The target was UPF0235 protein KKD33_00175 from a Verrucomicrobiota bacterium.

Target sequence: MNWITATKTGVMLSVHACPRAAQDQVQGLHGDAVKIRLRAPPADGRANNALIAFLSRILDVPARHLIIVAGHSSRRKRVAIAGVTEAAVRAKLGL

Starting minibinder sequence: DKEERIRELAEEFLEFFKENDGDVDAFVEKLKKLSKQELIDIVIFLIKHYQSDEAAEIALQIYIYLGDIGGDPSEIRKALAKR

Structure prediction before any mutation:
């Protein structure tokens, strides 16, 4: 499985979230996922909200154009994003 | 049965999206016929019961539409957080 896949309306990302980090940061590729560090703790959906907010900022898309579709209670998550191309996402994440 | 109706609607949207090559305008016209609560229920159902990229993409498009018409996404976020 690839960490990013083009869809008809955007992309699908496979994310390995690392909560309780010093800062929000794209750390790089790890296997078939992009590793993303998040300052938020993992509890009560805070890491999920931080992930959406971080991706919204770095990709320059409205937060409501992103939704976590799998892995809400797992570090390994899948995120659907509308209104961006695979190429644009790669450029913005430096991958 | 409410759950059976939501499943049938979700399946109809999956087929419609495939057959219309993801045409958002045609998709939106179909969404306008449904209530906000039906849209919420369909998004939750698609994400909870399907693993395909197509189901995720459809759920996202409905989620975006719901926001466009002033719907409150908090019920969706709460339901999905329980996964």
């Amino acid at each position: 499985m690839n960490w990013i896949t083009a869809t008809k309306t955007g992309v699908m990302l496979s994310v390995h979230a690392c909560p309780r980090a010093a800062q929000d940061q794209v750390q790089g590729l790890h296997g078939d996922a992009v590793k993303i560090r998040l300052r938020a703790p993992p509890a009560d959906g805070r890491a999920n909200n931080a992930l959406i907010a971080f991706l919204s900022r770095i990709l320059d898309v409205p937060a409501r154009h992103l939704i976590i579709v799998a892995g809400h209670s797992s570090r390994r998550k899948r995120v659907a994003i509308a209104g961006v191309t695979e190429a644009a996402v790669r450029a913005k994440l430096g991958l | 049965d409410k759950e059976e109706r939501i499943r049938e609607l979700a399946e109809e949207f999956l087929e419609f999206f495939k057959e219309n090559d993801g045409d958002v305008d045609a998709f939106v016209e179909k969404l306008k016929k449904l209530s906000k609560q039906e849209l919420i229920d369909i998004v939750i159902f698609l994400i909870k019961h399907y693993q395909s990229d197509e189901a995720a993409e459809i759920a996202l498009q409905i989620y975006i539409y719901l926001g466009d018409i002033g719907g409150d996404p908090s019920e969706i976020r709460k339901a999905l957080a329980k996964r």

Binding was never measured, and all structures and outcomes described here were computational predictions.

The first design, p.Asp21Phe/p.Arg83Glu, was predicted to bind about as tightly as the starting sequence. In a binder loop, Phe21 replaced the salt bridge between Asp21 and target Lys8 with a packing contact. At the binder's C terminus, Arg83 had made a backbone hydrogen bond to target Ser73, whereas Glu83 lay against target Gly71 and His72 and hydrogen-bonded to both. Binder Leu80 also reached target Ile67. These gains and losses may have cancelled, and the starting sequence remained the working design.

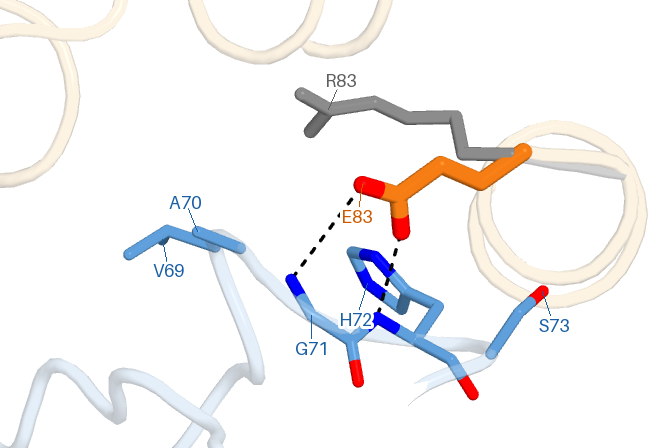
The p.Arg83Glu substitution, with the old side chain in gray, the new one in orange and target residues Val69 to Ser73 in blue. In every panel, a dashed line is a polar contact in that particular model; the text goes by what most predictions agree on, which may be fewer bonds.

The substitutions p.Glu57Asp/p.Leu60Tyr were computed to be strongly unfavorable and were discarded. Both lay in binder helix 4, where Glu57 had hydrogen-bonded to the target loop at Lys8 and Thr9, and Leu60 had nestled among target His65, Leu66, Ile67, Ala80, Ile81 and Ala82. The altered binder could not be placed reliably, so its contacts were unknown. Aspartate may have been too short to reach the loop, and tyrosine too bulky for the largely hydrophobic patch.

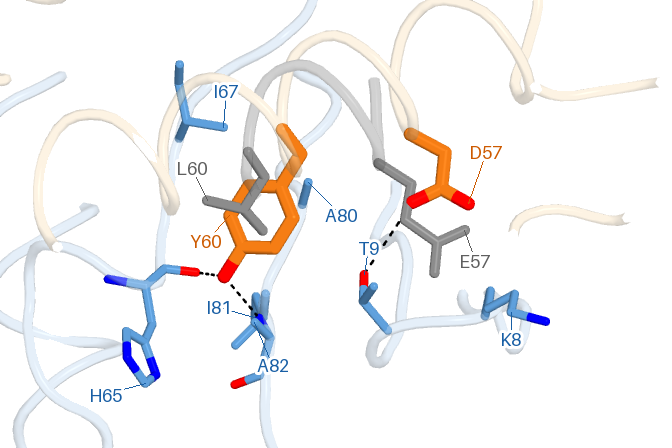
The p.Glu57Asp/p.Leu60Tyr substitutions with target Lys8, Thr9, His65, Ile67 and Ala80 to Ala82.

Design p.Leu60Val/p.Ile76Leu underperformed the working design in silico by a wide margin and was dropped. Binder Ile76, in helix 5, had only grazed target Ile67, in contrast to the extensive packing of binder Leu60. No dependable arrangement of the complex emerged. Valine is hydrophobic but shorter than leucine and less suited to a helix, so poorer filling of the patch was a plausible cause, although the two substitutions were not separated.

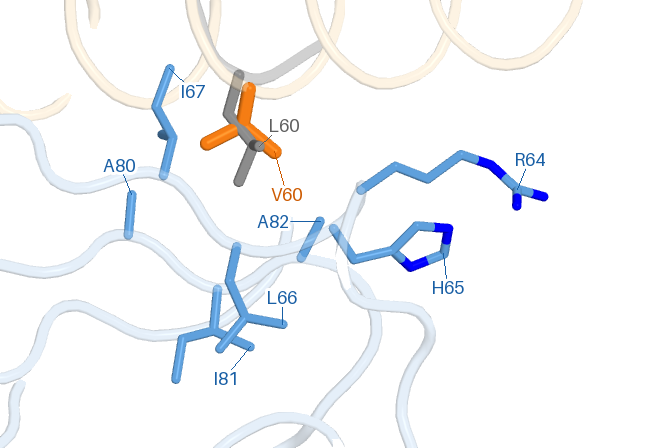
The p.Leu60Val substitution among target Arg64 to Ile67 and Ala80 to Ala82.

With p.Gly22Ser/p.Arg83Leu, predicted binding was essentially unchanged, and the working design stayed as it was. Binder Ser22, in a loop, brushed target Lys8 as lightly as the glycine had. Binder Leu83 kept the hydrogen bond to target Ser73, which used the binder's backbone and so did not require arginine. Added packing of binder Leu83 against target His72, and of binder Leu80 against target Ile67, brought no evident benefit.

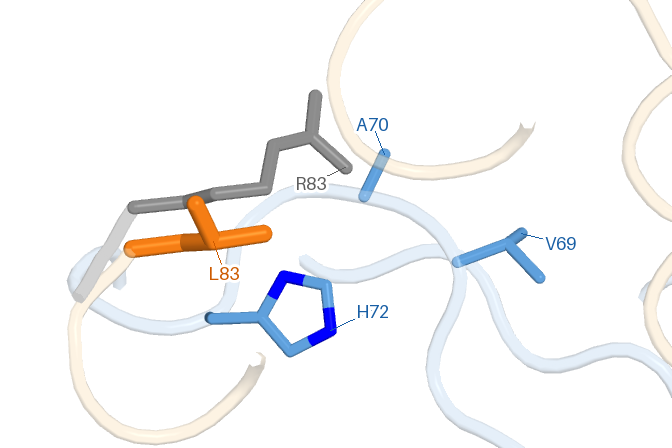
The p.Arg83Leu substitution beside target Val69, Ala70 and His72.

Design p.Leu34Phe/p.Tyr63His was predicted to bind more tightly and became the working design. Binder position 34, in a loop, made no consistent contact with the target as either residue. In helix 4, His63 preserved the tyrosine's packing against target Arg64 and Ile67 and added a hydrogen bond to the Arg64 backbone. Elsewhere, binder Asp53 and Gln61 lost their packing against target Met12 and Thr9, respectively, and binder Arg83 lost its bond to target Ser73. The compact imidazole ring may have placed a donor well for the target backbone, though an indirect contribution from Phe34 could not be excluded.

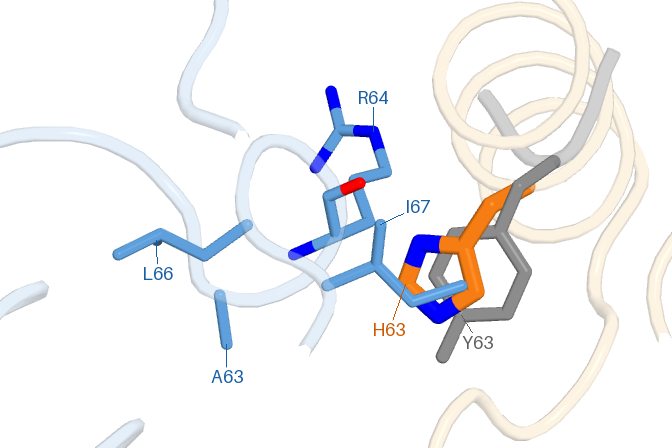
The p.Tyr63His substitution with target Ala63, Arg64, Leu66 and Ile67.

The pair p.Asp21Gln/p.Ala81Leu was computed to be neutral and was not kept. Binder Asp21 by now made only marginal contact with target Lys8, as did Gln21. In binder helix 5, Ala81 had skimmed target Gly45 and Ser73, while the larger Leu81 rested against target Asp44 and His72. These polar neighbors perhaps offered little reward for extra hydrophobic bulk.

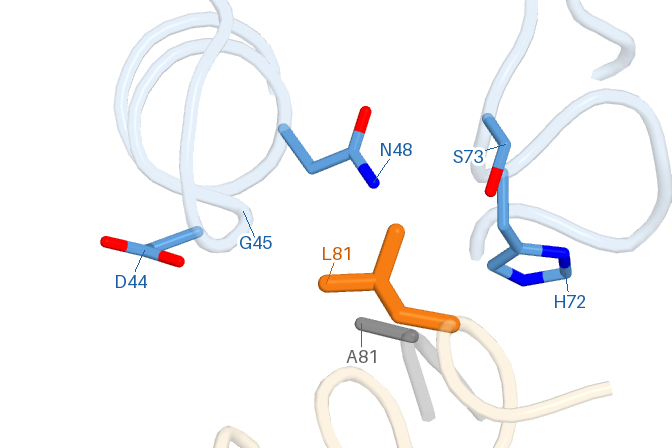
The p.Ala81Leu substitution near target Asp44, Gly45, Asn48, His72 and Ser73.

By the model, design p.Glu57Ala/p.Asp68Gln was less likely to bind, and it was set aside. Binder Glu57 had hydrogen-bonded to target Thr7 and Thr9 and to the backbone of Lys8 and Thr9, but Ala57 made no lasting contact. Farther along helix 4, the salt bridge from Asp68 to target Arg64 gave way to a glancing contact from neutral Gln68. Each substitution removed a carboxylate that had a partner on the target, so either could have contributed.

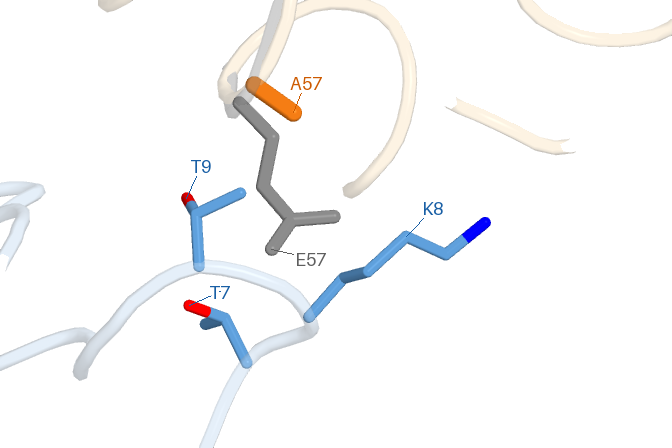
The p.Glu57Ala substitution facing target Thr7, Lys8 and Thr9.

Introducing p.Glu57Ser/p.Ala81His was expected to hurt binding, and neither substitution was carried forward. Binder Ser57 scarcely reached target Thr7 and Thr9 and reproduced none of the glutamate's hydrogen bonds. Binder His81 engaged more of the target than alanine had, lying against Asp44, Gly45 and Ser73 and bonding to the backbone of His72. The new contacts apparently did not offset the loss at position 57, where a small polar group seemed insufficient.

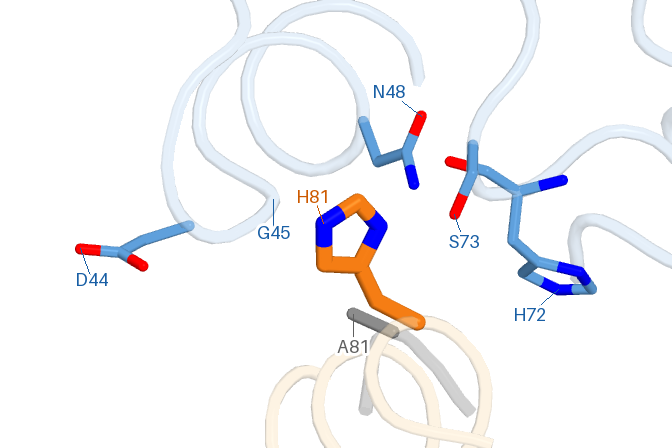
The p.Ala81His substitution with target Asp44, Gly45, Asn48, His72 and Ser73.

Design p.Leu60Asn/p.Ile64Leu was predicted to bind far more weakly and was rejected. Binder Leu60 had occupied the hydrophobic patch, while Ile64, one helical turn away, had leaned on target His65. The model found no trustworthy binding mode for the variant. Asparagine approaches leucine in size, but burying its polar amide among nonpolar side chains would probably be costly. The altered branching at position 64 may also have mattered.

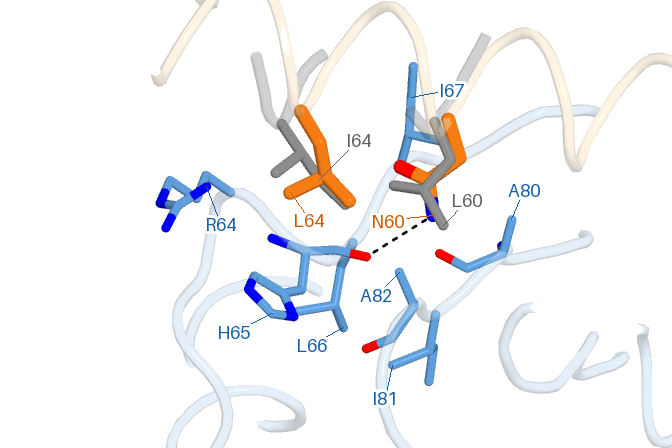
The p.Leu60Asn/p.Ile64Leu substitutions among target Arg64 to Ile67 and Ala80 to Ala82.

The combination p.Glu57Lys/p.Leu80Thr was computed to be highly unfavorable and was not adopted. The binder's placement became too uncertain for contacts to be assigned. Lysine reversed the charge of binder Glu57 next to target Lys8 and could not accept hydrogen bonds as the carboxylate had. Threonine shortened the helix 5 side chain that had rested on target His72. Either change could plausibly have disrupted the interface.

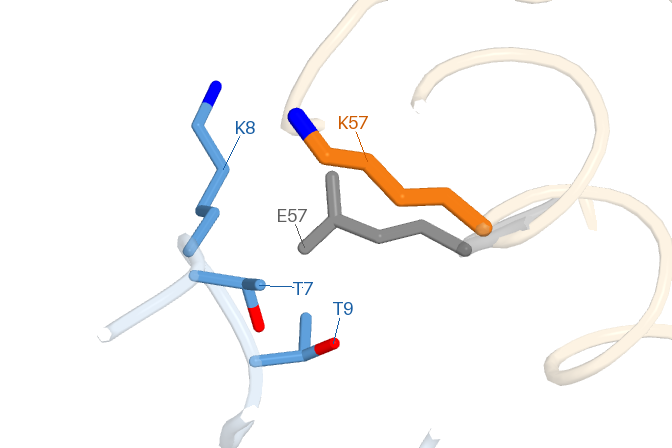
The p.Glu57Lys substitution beside target Thr7, Lys8 and Thr9.

In silico, p.Glu57Pro/p.Arg77Leu greatly underperformed the working design, which was therefore retained. Binder Pro57 lost the glutamate's hydrogen bonds and kept only a faint contact with target Thr9. Having no backbone amide hydrogen, proline may also have distorted helix 4. In binder helix 5, the hydrogen bond from Arg77 to target Asn49 was exchanged for packing of Leu77 against target Asn48, so polar interactions disappeared at both sites.

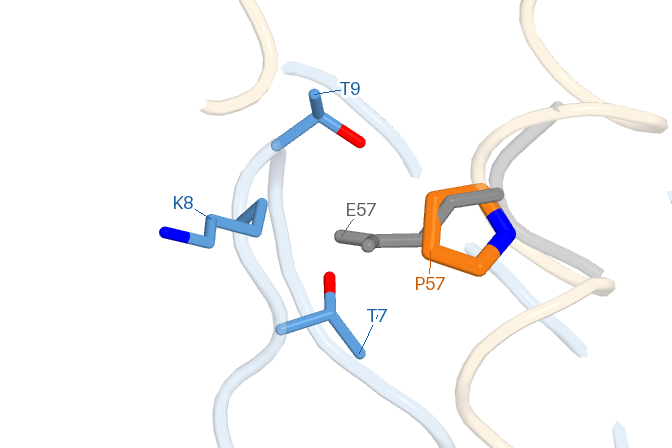
The p.Glu57Pro substitution with target residues Thr7 to Thr9.

Design p.His63Glu/p.Asp68Tyr was much less likely to bind, by the model, and was discarded. Binder Glu63 lost the histidine's packing and its bond to the backbone of target Arg64, retaining only slight contact with target Ile67. Binder Tyr68 gave up the salt bridge to Arg64 and found no stable partner. An acid at position 63 thus did not take over that salt bridge, and a charged glutamate could not donate a hydrogen bond to a backbone carbonyl.

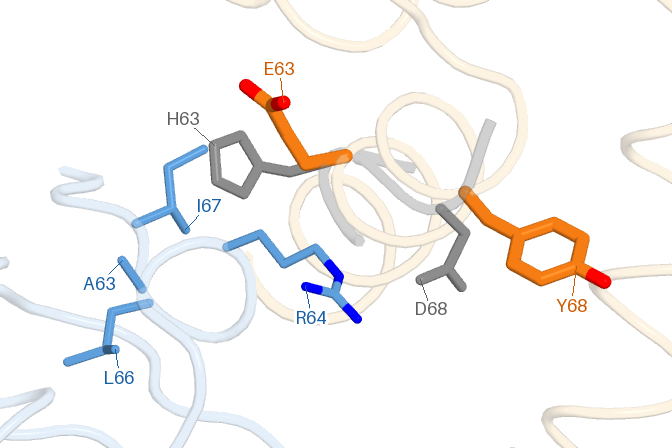
The p.His63Glu/p.Asp68Tyr substitutions near target Ala63, Arg64, Leu66 and Ile67.

The substitutions p.Leu60Ala/p.His63Phe were expected to hurt binding severely and were not kept. Binder Ala60 made only tenuous contact with target Ile67 and Ala80, vacating most of the patch that leucine had covered. Binder Phe63 still lay against target Arg64 and Ile67 but lacked the histidine's hydrogen bond, and binder Glu57 lost its bond to target Thr7. New contacts from binder Gln61 to target Thr9 and from binder Ile64 to target Ala82 evidently did not compensate.

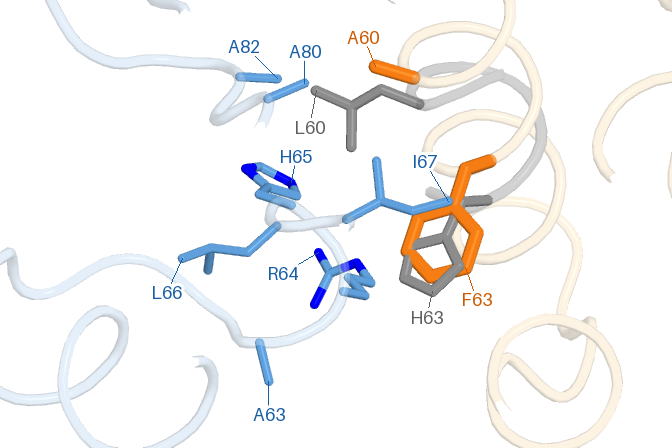
The p.Leu60Ala/p.His63Phe substitutions with target Ala63 to Ile67, Ala80 and Ala82.

Design p.Gln37Glu/p.His63Tyr was predicted to bind more weakly and was dropped. Neither residue at binder position 37, in helix 3, engaged the target consistently. Restoring Tyr63 kept the packing against target Arg64 and Ile67 but removed the bond to the Arg64 backbone, while binder Asp53 and Leu80 gained contacts with target Met12 and Ile67, respectively. Because Phe34 was still present, this result strengthened the case for histidine, although the added charge at position 37 remained a possible influence.

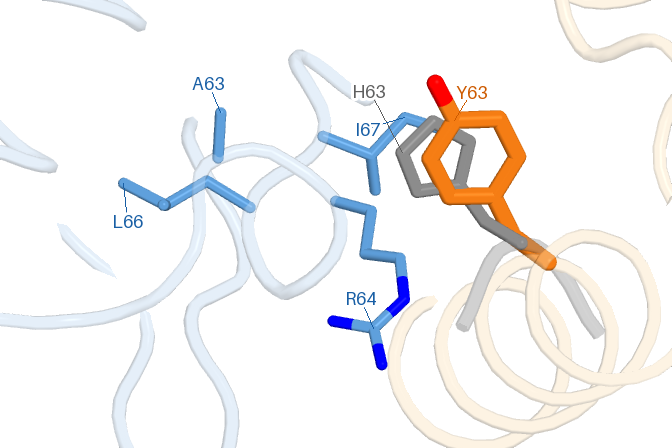
The p.His63Tyr substitution beside target Ala63, Arg64, Leu66 and Ile67.

With p.His63Val/p.Ile64His, the binder underperformed markedly in silico, and the working design was unchanged. No reliable complex was obtained, so any explanation rested on the former contacts. Valine offered neither the ring nor the side-chain donor with which binder His63 had met target Arg64. Histidine at binder position 64 introduced a polar ring where isoleucine had presented a nonpolar surface to target His65.

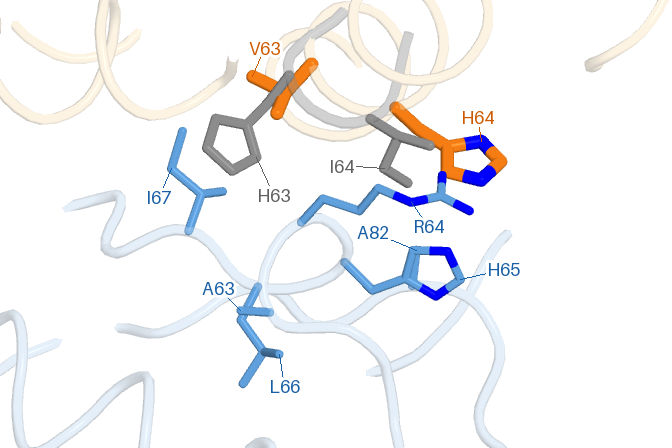
The p.His63Val/p.Ile64His substitutions with target Ala63 to Ile67 and Ala82.

The pair p.Ala56Gly/p.Ala81Glu was computed to be favorable and entered the working design. In binder helix 4, Ala56 had sat against target Val69, whereas Gly56 only grazed target Val69 and Ala80. Binder Glu81 made fuller contact with target Gly45 than alanine had. Binder Asp53 regained target Met12, and target Thr9 gained packing from binder Glu57 and a hydrogen bond from binder Gln61. Removing a methyl group may have let helix 4 settle differently, but the contacts at the substituted positions did not clearly explain the gain.

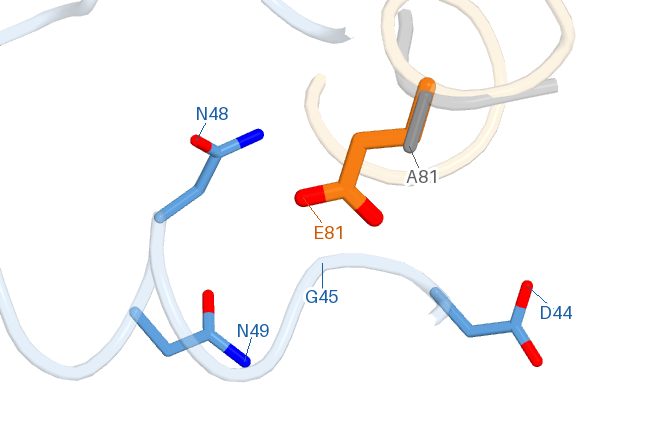
The p.Ala81Glu substitution near target Asp44, Gly45, Asn48 and Asn49.

Design p.Gly71Val/p.Glu81Asn outperformed the working design in silico and replaced it. Binder position 71, in a loop, had no persistent target contact before or after. Binder Asn81 stayed against target Gly45 and added hydrogen bonds to target Asn48 and Asn49, as suits an amide that both donates and accepts. Binder Pro73, Arg77 and Leu80 gained packing against target Arg64, Ile52 and Ile67, respectively, while binder Glu57 lost packing against target Lys8 and Thr9 but kept its hydrogen bonds to them. Helix 5 appeared better seated, an effect to which either substitution could have contributed.

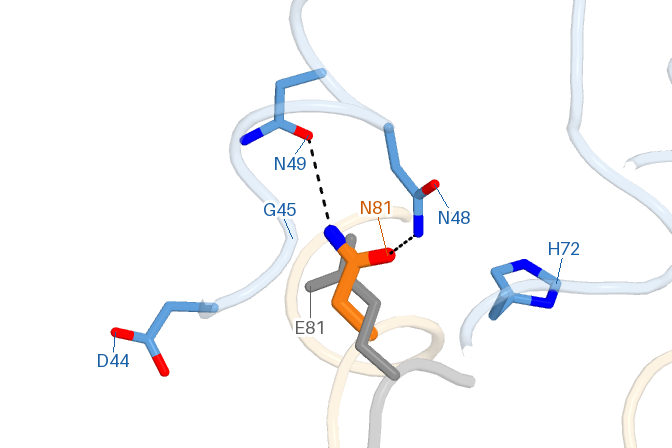
The p.Glu81Asn substitution with target Asp44, Gly45, Asn48, Asn49 and His72.

The best design overall carried p.Leu34Phe/p.Ala56Gly/p.Tyr63His/p.Gly71Val/p.Ala81Asn. It was predicted to bind far more tightly than the starting minibinder, and its interface was modelled with confidence.

Final sequence: DKEERIRELAEEFLEFFKENDGDVDAFVEKLKKFSKQELIDIVIFLIKHYQSDEAGEIALQIHIYLGDIGVDPSEIRKALNKR

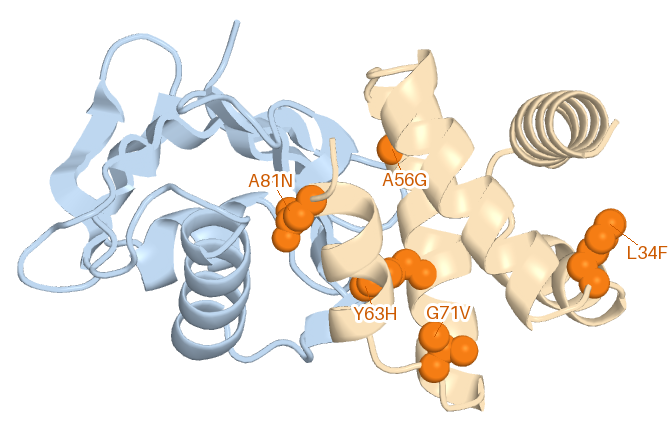
The whole final complex, with the target in pale blue, the binder in pale orange and the side chains that differ from the start as orange spheres.

Taken together, the predictions favored a binder whose helix 4 supplied a hydrophobic center flanked by specific polar contacts, although substitutions were always paired and individual roles were inferred. Leucine at binder position 60 suited the patch around target Ile67 and Ala80, supported by binder Ile47 and Ile64. On one side, the model preferred glutamate at position 57, with the reach and acceptor groups to engage target Lys8 and Thr9, alongside a hydrogen bond from binder Gln61. On the other, it preferred histidine at position 63, which combined ring packing with a bond to the backbone of target Arg64. Binder Asp21, Asp53 and Asp68 formed salt bridges with target Lys8, Arg78 and Arg64, respectively. In helix 5, the favored arrangement set polar Arg77 and Asn81 against the target helix bearing Asn48 and Asn49, and nonpolar Leu80 against target Ile67 and His72.

The predictions argued against smaller, polar or aromatic replacements for binder Leu60, against shortening Glu57 or exchanging it for lysine or proline, and against giving up His63. Both designs lacking binder Asp68 also fared worse, though each had altered one of those key positions too. Designs that varied binder positions 21, 22 and 83, or put leucine at 81, gained nothing in predicted binding.